Substitutions in an antibody Fv against a bacterial DUF4911 domain-containing protein

The target was a bacterial DUF4911 domain-containing protein: MDTISLLIQIPPQEIAYLSFVLESYEGVAVSRTVDPHKGLVELMVSPHLREEIDAILKDLTREFTVQEVTPAATG

The starting Fv, numbered sequentially along each chain: VH: EVQLVQSGAEVKKPGASVKVSCKASGYTFTFRRVHWVRQAPGQGLEWIGGIRPRFGYQVYRRKFQGRVTMTADTSTSTVYMELSSLRSEDTAVYYCARRRFISDTVVWGQGTLVTVSS VL: DVQVTQSPSSLSASVGDRVTITCRSSQSSYDINIPIYLSWYLHKPGKAPQLLIYEDTNRASGVPDRFSGSGSGTDFTLTISSLQPEDFATYYCMQEQGYLWTFGQGTKVEIK

A model of the two together, with the target as the first chain:
Amino acid sequence: MDTISLLIQIPPQEIAYLSFVLESYEGVAVSRTVDPHKGLVELMVSPHLREEIDAILKDLTREFTVQEVTPAATG
Amino acid sequence: EVQLVQSGAEVKKPGASVKVSCKASGYTFTFRRVHWVRQAPGQGLEWIGGIRPRFGYQVYRRKFQGRVTMTADTSTSTVYMELSSLRSEDTAVYYCARRRFISDTVVWGQGTLVTVSS
Amino acid sequence: DVQVTQSPSSLSASVGDRVTITCRSSQSSYDINIPIYLSWYLHKPGKAPQLLIYEDTNRASGVPDRFSGSGSGTDFTLTISSLQPEDFATYYCMQEQGYLWTFGQGTKVEIK
């Protein structure tokens, strides 16, 4: 299975809106809510659609905070 | 979506209300926020607020809080802005606007003149 | 609340002149989790506003290259390198942060 996992943090009240946006672009990404209280959402994206998902996320930042969460690292 | 088409000009008396419509023409109703902006004679552009049609989330500029109501009818692809307790200062051209998805383009309606006169 | 101030309020110019309009925001974009974008619009009576510059410096599709935007943080400039007859209009900067749109008060560019 060849997908990229993007972990993002958004305002919790925007989770439903995000899901609607992604459904409107079928095949761009599959979302999974990791922590609904903190607004932590995982996006599973086909590598060839990475530019499309990046454009969507940038466009959403016009309305609310979207922060990519990097995996834990030393430092 | 190709065009935003607004309702026609209105003449109202002080204290009345006006409801302006903004219909998406030619394309499927989108989920993006629709903004309302006005320009009074001799004045600059003034943002009033915005609404997400599908979710009904409204945000209003504080100046208009309590006098403005924005609603949407997804079945007709139409957004409405209602301004109550009209004063002569509310005479203006009212525009609806929406950013095209994944684009640097903003789509504007043609404008609706609202005249408030005694 | 955010305030956006343009300078000058009006100016007179001739075809071919270089015109500079400045815009200052009361808030800086570099310290905020929600990006702040600065746009420039052209507005003529009887017409809807026309986007010229988005995201501080980028020219919108179809906008002539005589229009350029510069600046960052709280100070931004629109430059028209050689004014054309169709450029006599009122210009607005607009700051966008999240769902909030904030217009400057406008700069009227008139023929001399």

All structures and outcomes below came from computation, and no affinity was measured.

Round 1. Heavy-chain p.Arg52Gly + p.Arg99Ala + p.Ile102Met + light-chain p.Gly98Ser came out behind the starting design in the prediction. Originally, heavy-chain Arg52 formed salt bridges with target Glu14 and Glu63 and lay against Tyr17, while heavy-chain Ile102 rested on target Tyr25 and Ile56. Target Arg62 sat close to the like-charged heavy-chain Arg99 and shared a backbone hydrogen bond with light-chain Gly98. The variant could not be placed reliably, so its contacts were unknown, and the starting design remained the running best.

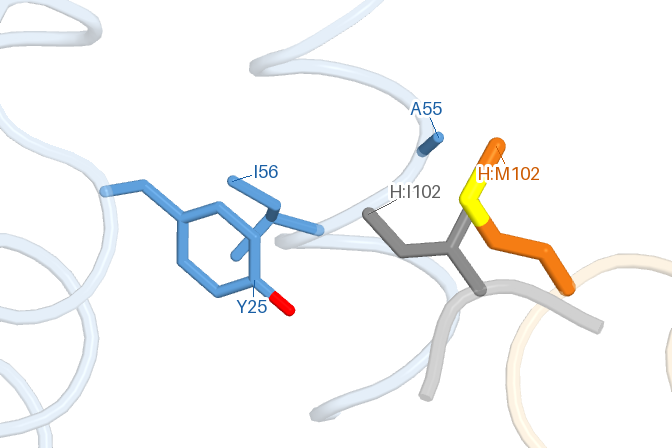
Heavy-chain p.Ile102Met is overlaid on the earlier pose, with the old side chain gray, the new one orange, and target Tyr25, Ala55 and Ile56 blue. Dashes in these pictures mark polar contacts in a single prediction; the discussion ignores those that don't recur across predictions.

Round 2. With light-chain p.Gly98Leu, predicted affinity was much higher. Glycine at this CDR-L3 position had offered only its backbone hydrogen bond to target Arg62. Leucine settled against target Phe64, and light-chain Tyr37 gained a hydrogen bond to target Thr61. Covering an aromatic ring with a nonpolar side chain probably supplied much of the gain. This became the running best.

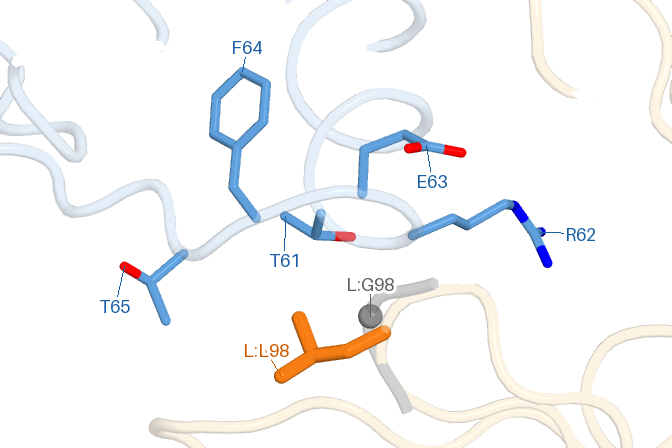
Light-chain p.Gly98Leu is shown with target Thr61 through Thr65.

Round 3. Heavy-chain p.Arg32Tyr + p.Arg52Trp + p.Arg54Pro + light-chain p.Leu98Ile made the modelled interaction far weaker. Heavy-chain Arg32 had paired with target Asp59, and heavy-chain Arg52 with target Glu14 and Glu63. Heavy-chain Arg54 had only grazed target Tyr17 and Phe20, while light-chain Leu98 had covered target Phe64. No dependable pose emerged. Removing positive charges opposite acidic residues was a plausible cause, but the substitutions could not be judged separately.

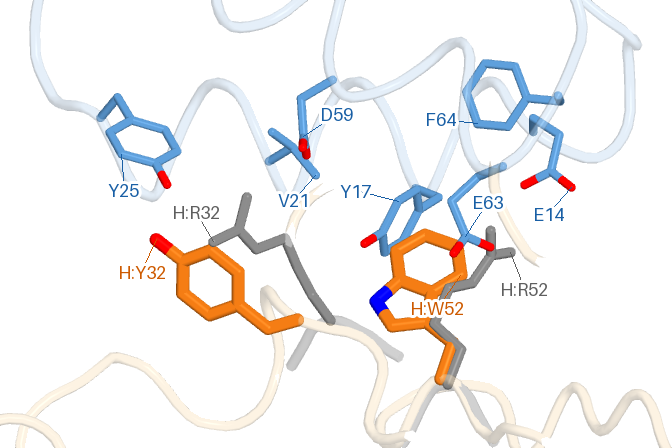
Heavy-chain p.Arg52Trp + p.Arg32Tyr are overlaid on the earlier pose near target Glu14, Tyr17, Asp59 and Glu63.

Round 4. Heavy-chain p.Ile102Leu left predicted affinity about the same. In the running best, this CDR-H3 isoleucine touched target Tyr25, and leucine reached Ile56 as well. The nonpolar patch seemed to accept either isomer, and isoleucine was retained.

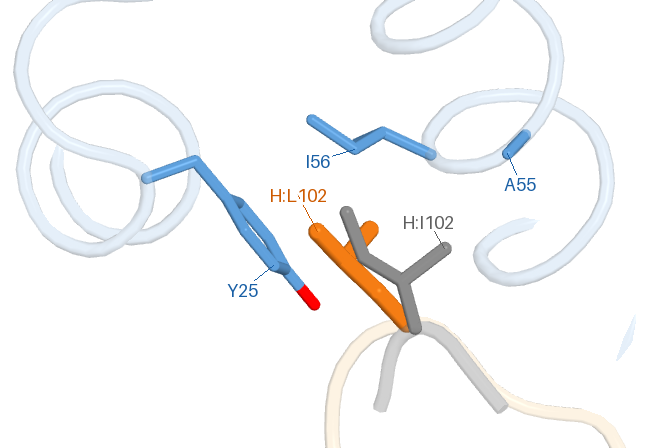
Heavy-chain p.Ile102Leu appears beside target Tyr25, Ala55 and Ile56.

Round 5. Light-chain p.Leu98Asn was predicted to destabilize the complex severely. Where leucine had pressed against target Phe64, asparagine merely brushed Arg62, Glu63 and Phe64. Asparagine is close to leucine in size but polar, which suggested that the benefit in round 2 depended on hydrophobic contact and that bulk alone would not do.

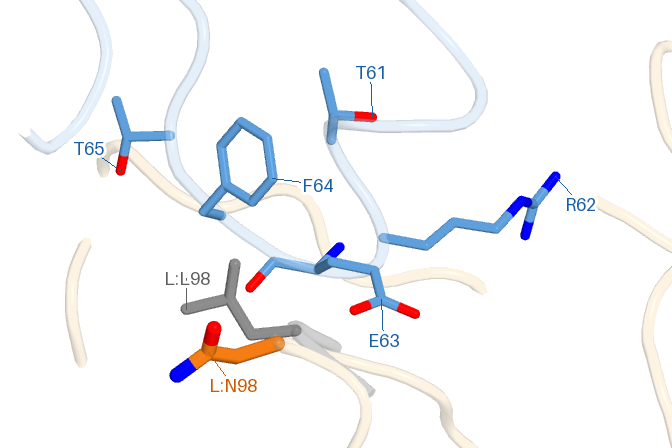
Light-chain p.Leu98Asn is drawn with target Arg62, Glu63 and Phe64.

Round 6. Predicted affinity was lower with heavy-chain p.Phe31Tyr + p.Arg32His + p.Phe101Val + light-chain p.Leu98Thr. In CDR-H1, Tyr31 kept the contact with target Phe20 and added a backbone hydrogen bond to target Tyr17, while His32 reduced the salt bridge with target Asp59 to a hydrogen bond. Heavy-chain Val101 still touched target Asp59 but traded Tyr25 for Ile56. Light-chain Thr98 lost target Phe64 and only skimmed Arg62 and Glu63. That loss echoed round 5, although any of the other changes could have contributed.

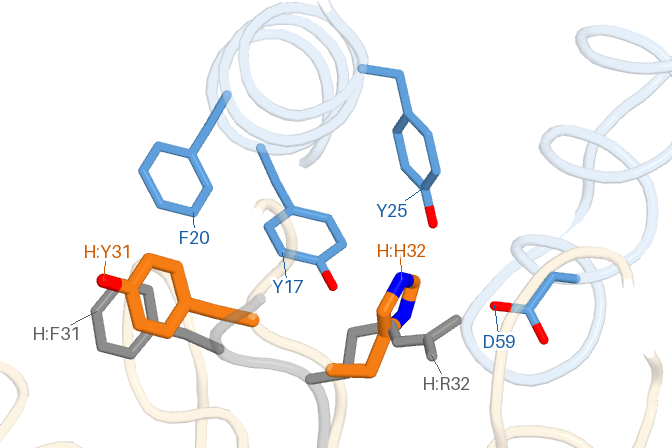
Heavy-chain p.Phe31Tyr + p.Arg32His are shown with target Tyr17, Phe20, Tyr25 and Asp59.

Round 7. Heavy-chain p.Arg52Tyr came out far behind in the prediction. This CDR-H2 arginine had bridged target Glu14 and Glu63 while leaning on Tyr17, and the variant had no trustworthy placement. Tyrosine can pack against an aromatic neighbour but cannot balance carboxylates, so the lost charge was probably part of the cost.

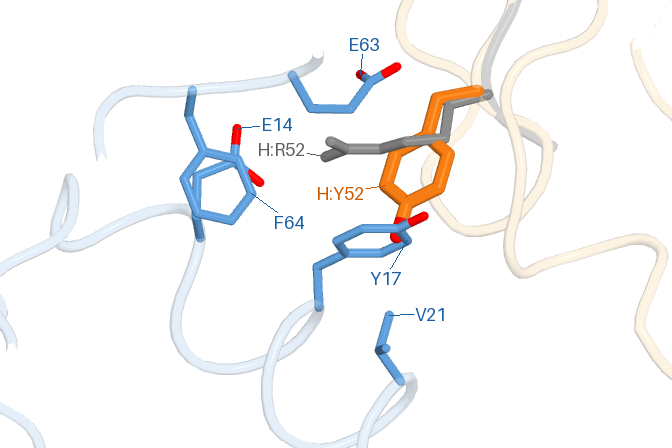
Heavy-chain p.Arg52Tyr is superimposed on the earlier pose beside target Glu14, Tyr17 and Glu63.

Round 8. After heavy-chain p.Arg33Asp, the modelled interaction got much weaker. Arg33 in CDR-H1 had formed a salt bridge with target Glu63. The new arrangement was too uncertain to read, but reversing the charge would be expected to turn that attraction into repulsion.

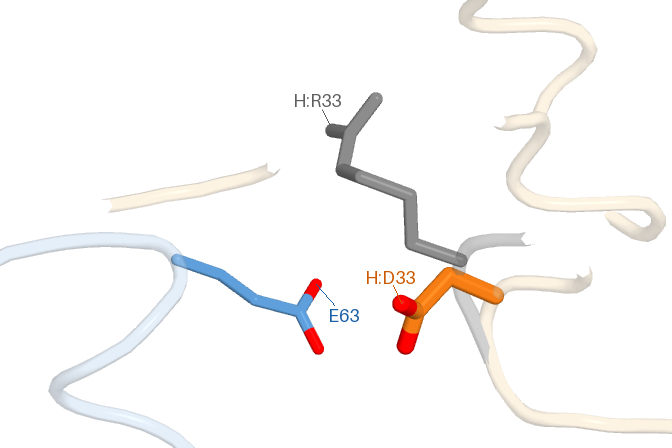
Heavy-chain p.Arg33Asp is shown with target Glu63.

Round 9. Light-chain p.Glu55Tyr lowered predicted affinity. The CDR-L2 glutamate had made salt bridges with target Lys58 and Arg62. Tyrosine lay along both side chains and hydrogen-bonded to Arg62. In this background, those neutral contacts apparently did not repay the lost charge pairing.

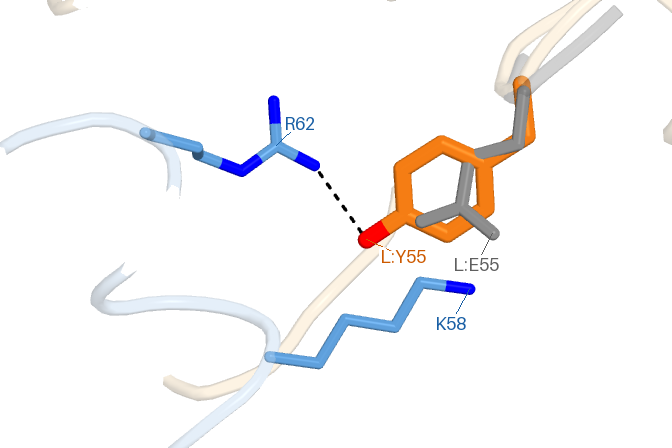
Light-chain p.Glu55Tyr appears next to target Lys58 and Arg62.

Round 10. Heavy-chain p.Phe29Tyr + p.Arg32Trp + p.Arg52Lys + light-chain p.Leu98Asp were predicted to destabilize the complex greatly. Beforehand, heavy-chain Phe29 had touched target Ser24, the arginines had paired with target Asp59, Glu14 and Glu63, and the leucine had covered target Phe64. The variant's position on the target was unresolved. Keeping a positive charge at heavy-chain position 52 did not save the combination, but lysine was not tested alone. The round 2 design was still the running best.

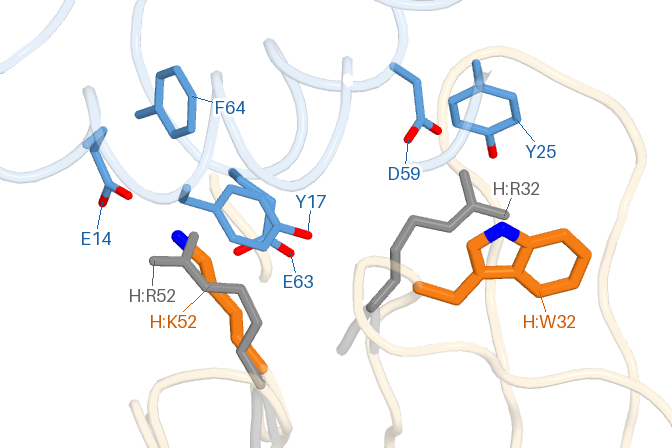
Heavy-chain p.Arg52Lys + p.Arg32Trp are overlaid on the earlier pose near target Glu14, Tyr17, Asp59 and Glu63.

Round 11. Light-chain p.Tyr99Ala came out ahead in the prediction. The CDR-L3 tyrosine had rested on target Glu63 and made a backbone-to-backbone hydrogen bond with Arg62. Alanine kept that bond, and neighbouring light-chain Leu98 gained its own to the same target residue. Removing the ring may have let the loop fit more closely along the target backbone. Ala99 joined Leu98 in the running best.

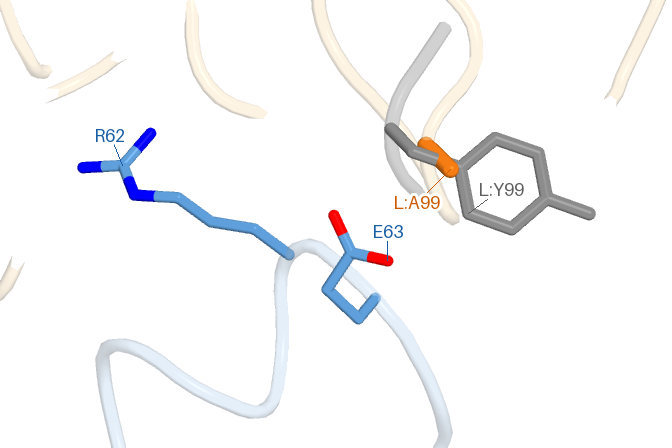
Light-chain p.Tyr99Ala is drawn with target Arg62 and Glu63.

Round 12. The modelled interaction was essentially unchanged by heavy-chain p.Thr30Gln. Threonine at this CDR-H1 position had no consistent partner, whereas glutamine reached target Phe20. A flexible polar side chain may gain little from touching an aromatic ring, and the substitution was not kept.

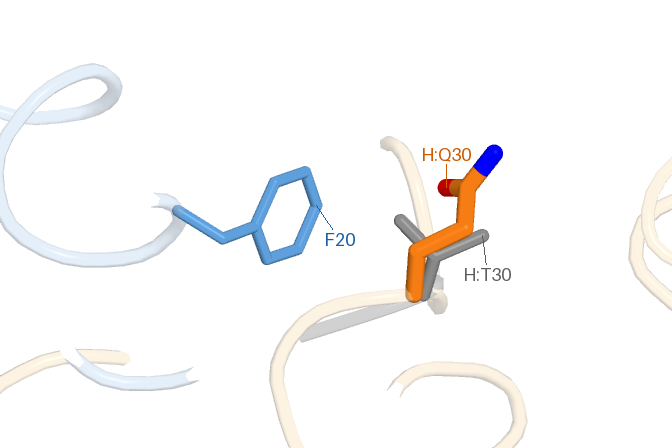
Heavy-chain p.Thr30Gln is shown beside target Phe20.

Round 13. Heavy-chain p.Tyr57Ser + p.Arg99Gly + p.Ile102Leu + light-chain p.Glu55Tyr gave higher predicted affinity, and all were carried forward. Heavy-chain Ser57 gave up a marginal contact with target Gln13, and Gly99 in CDR-H3 removed a positive charge that had pressed against target Arg62. Heavy-chain Leu102 kept target Tyr25 and Ile56, adding Ala55 and a backbone hydrogen bond to Asp59. Light-chain Tyr55 replaced the salt bridges to target Lys58 and Arg62 with packing and hydrogen-bonded to Asp59. Elsewhere, heavy-chain Arg100 took over the salt bridge with target Asp59 from heavy-chain Arg32 and gained a backbone hydrogen bond to target Arg62, while heavy-chain Thr30 reached target Phe20. Heavy-chain Asp104 lost its salt bridge with target Arg62, and heavy-chain Arg33 lost its packing on target Glu63 while staying paired with it. Alone, the leucine had been neutral and the tyrosine unfavorable, so their value may have depended on the rearranged surroundings.

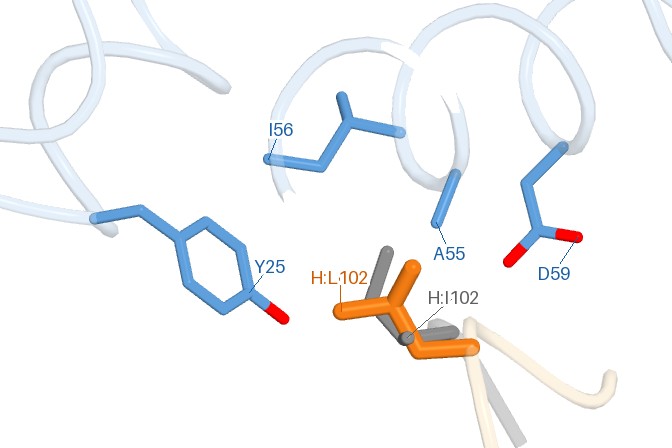
Heavy-chain p.Ile102Leu is shown with target Tyr25, Ala55, Ile56 and Asp59.

Round 14. With heavy-chain p.Thr28Asn + p.Arg33Gly + p.Arg52Phe + p.Arg54Trp, the modelled interaction became far weaker. Heavy-chain Thr28 had only grazed target Ser24, and heavy-chain Arg54 had lain on target Phe20. The other replaced arginines had held target Glu63 and, in the case of heavy-chain Arg52, Glu14 too. There was no reliable pose to inspect, but rounds 7 and 8 made those salt bridges the likeliest losses to matter.

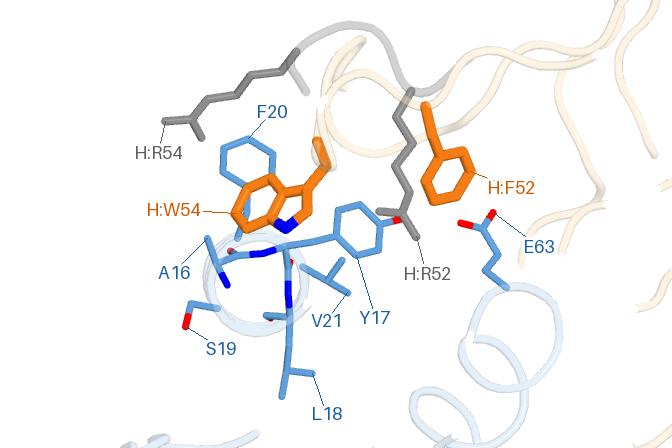
Heavy-chain p.Arg52Phe + p.Arg54Trp are superimposed on the earlier pose near target Ala16 through Val21 and Glu63.

Round 15. Heavy-chain p.Gly99Arg fell behind the running best in the prediction. Glycine had made no steady contact, whereas the restored arginine again crowded target Arg62. Heavy-chain Arg100 moved away from that residue, losing its backbone hydrogen bond there and its salt bridge with target Asp59. Heavy-chain Arg32 reclaimed Asp59 and light-chain Tyr55 hydrogen-bonded to target Arg62, without making up the difference. This reversal isolated Gly99 as a contributor in round 13, probably because it eased repulsion and made room for heavy-chain Arg100.

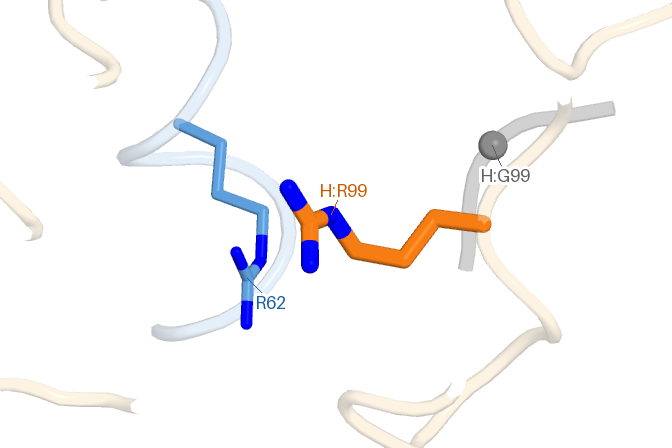
Heavy-chain p.Gly99Arg appears with target Arg62.

Round 16. Predicted affinity was much lower for heavy-chain p.Arg52Val. The arginine's contacts with target Glu14, Glu63 and Tyr17 disappeared, and the Fv adopted a different pose with valine against target Tyr25. This suggested that the arginine helped set the orientation of the whole Fv.

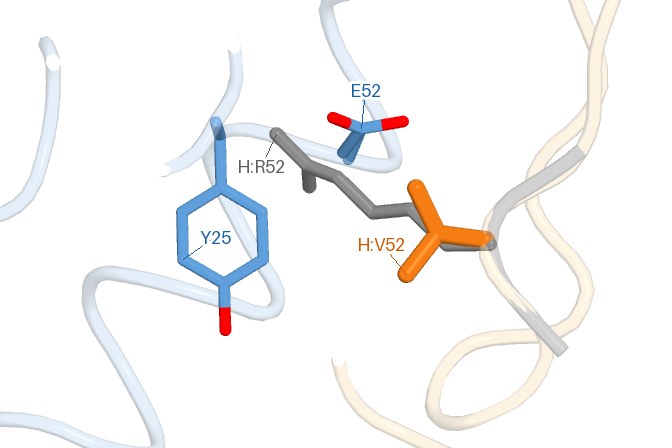
Heavy-chain p.Arg52Val is shown near target Tyr25 and Glu52, with the old binder laid onto the new pose.

Round 17. Light-chain p.Glu96Trp was predicted to destabilize the complex strongly. The CDR-L3 glutamate had lain against target Arg62 and formed a salt bridge with it. With tryptophan the pose shifted, and the ring met target Glu26 instead. Lost charge pairing and added bulk could both have been responsible.

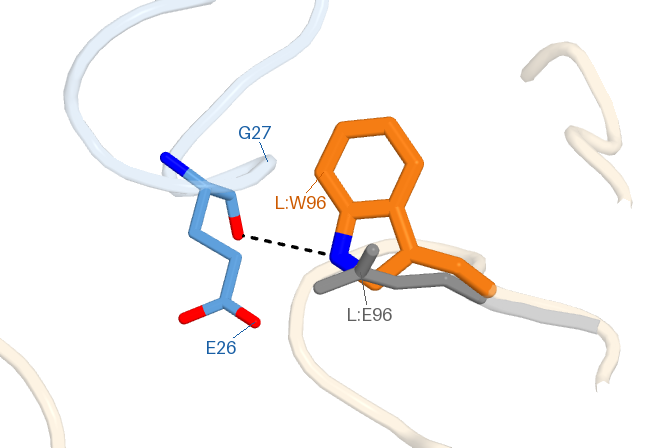
Light-chain p.Glu96Trp is shown near target Glu26 and Gly27, with the old binder laid onto the new pose.

The best design overall was the one from round 13: VH: EVQLVQSGAEVKKPGASVKVSCKASGYTFTFRRVHWVRQAPGQGLEWIGGIRPRFGSQVYRRKFQGRVTMTADTSTSTVYMELSSLRSEDTAVYYCARGRFLSDTVVWGQGTLVTVSS VL: DVQVTQSPSSLSASVGDRVTITCRSSQSSYDINIPIYLSWYLHKPGKAPQLLIYYDTNRASGVPDRFSGSGSGTDFTLTISSLQPEDFATYYCMQEQLALWTFGQGTKVEIK

It carried heavy-chain p.Tyr57Ser + p.Arg99Gly + p.Ile102Leu + light-chain p.Glu55Tyr + p.Gly98Leu + p.Tyr99Ala. Its predicted affinity was far higher than that of the starting design, with moderate confidence in the modelled interface.

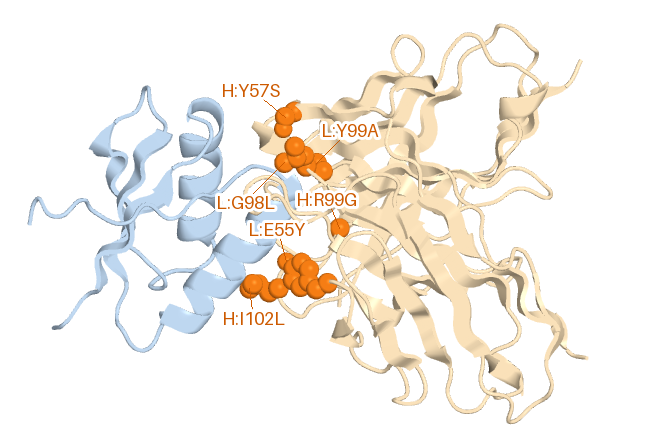
The whole final complex is shown with the target pale blue, the binder pale orange, and side chains that differ from the start as orange spheres.

Overall, the predictions favored matching the target's charges, with arginine at heavy-chain position 52 for target Glu14 and Glu63, arginine at heavy-chain position 33 for Glu63, and glutamate at light-chain position 96 for Arg62. They also favored a hydrophobic leucine at light-chain position 98 over target Phe64, and small residues at position 99 of both chains, apparently so that neighbouring residues could hydrogen-bond to target Arg62. Heavy-chain Phe31, Phe55, Phe101 and Leu102 covered the nonpolar surface around target Tyr17, Phe20, Tyr25 and Ile56, although the phenylalanines were never tested singly. At light-chain position 55, glutamate was preferred in the direct comparison, and tyrosine came out ahead only in combination. The predictions argued against replacing the charged anchors, putting a polar side chain over target Phe64, or crowding target Arg62 with an arginine at heavy-chain position 99.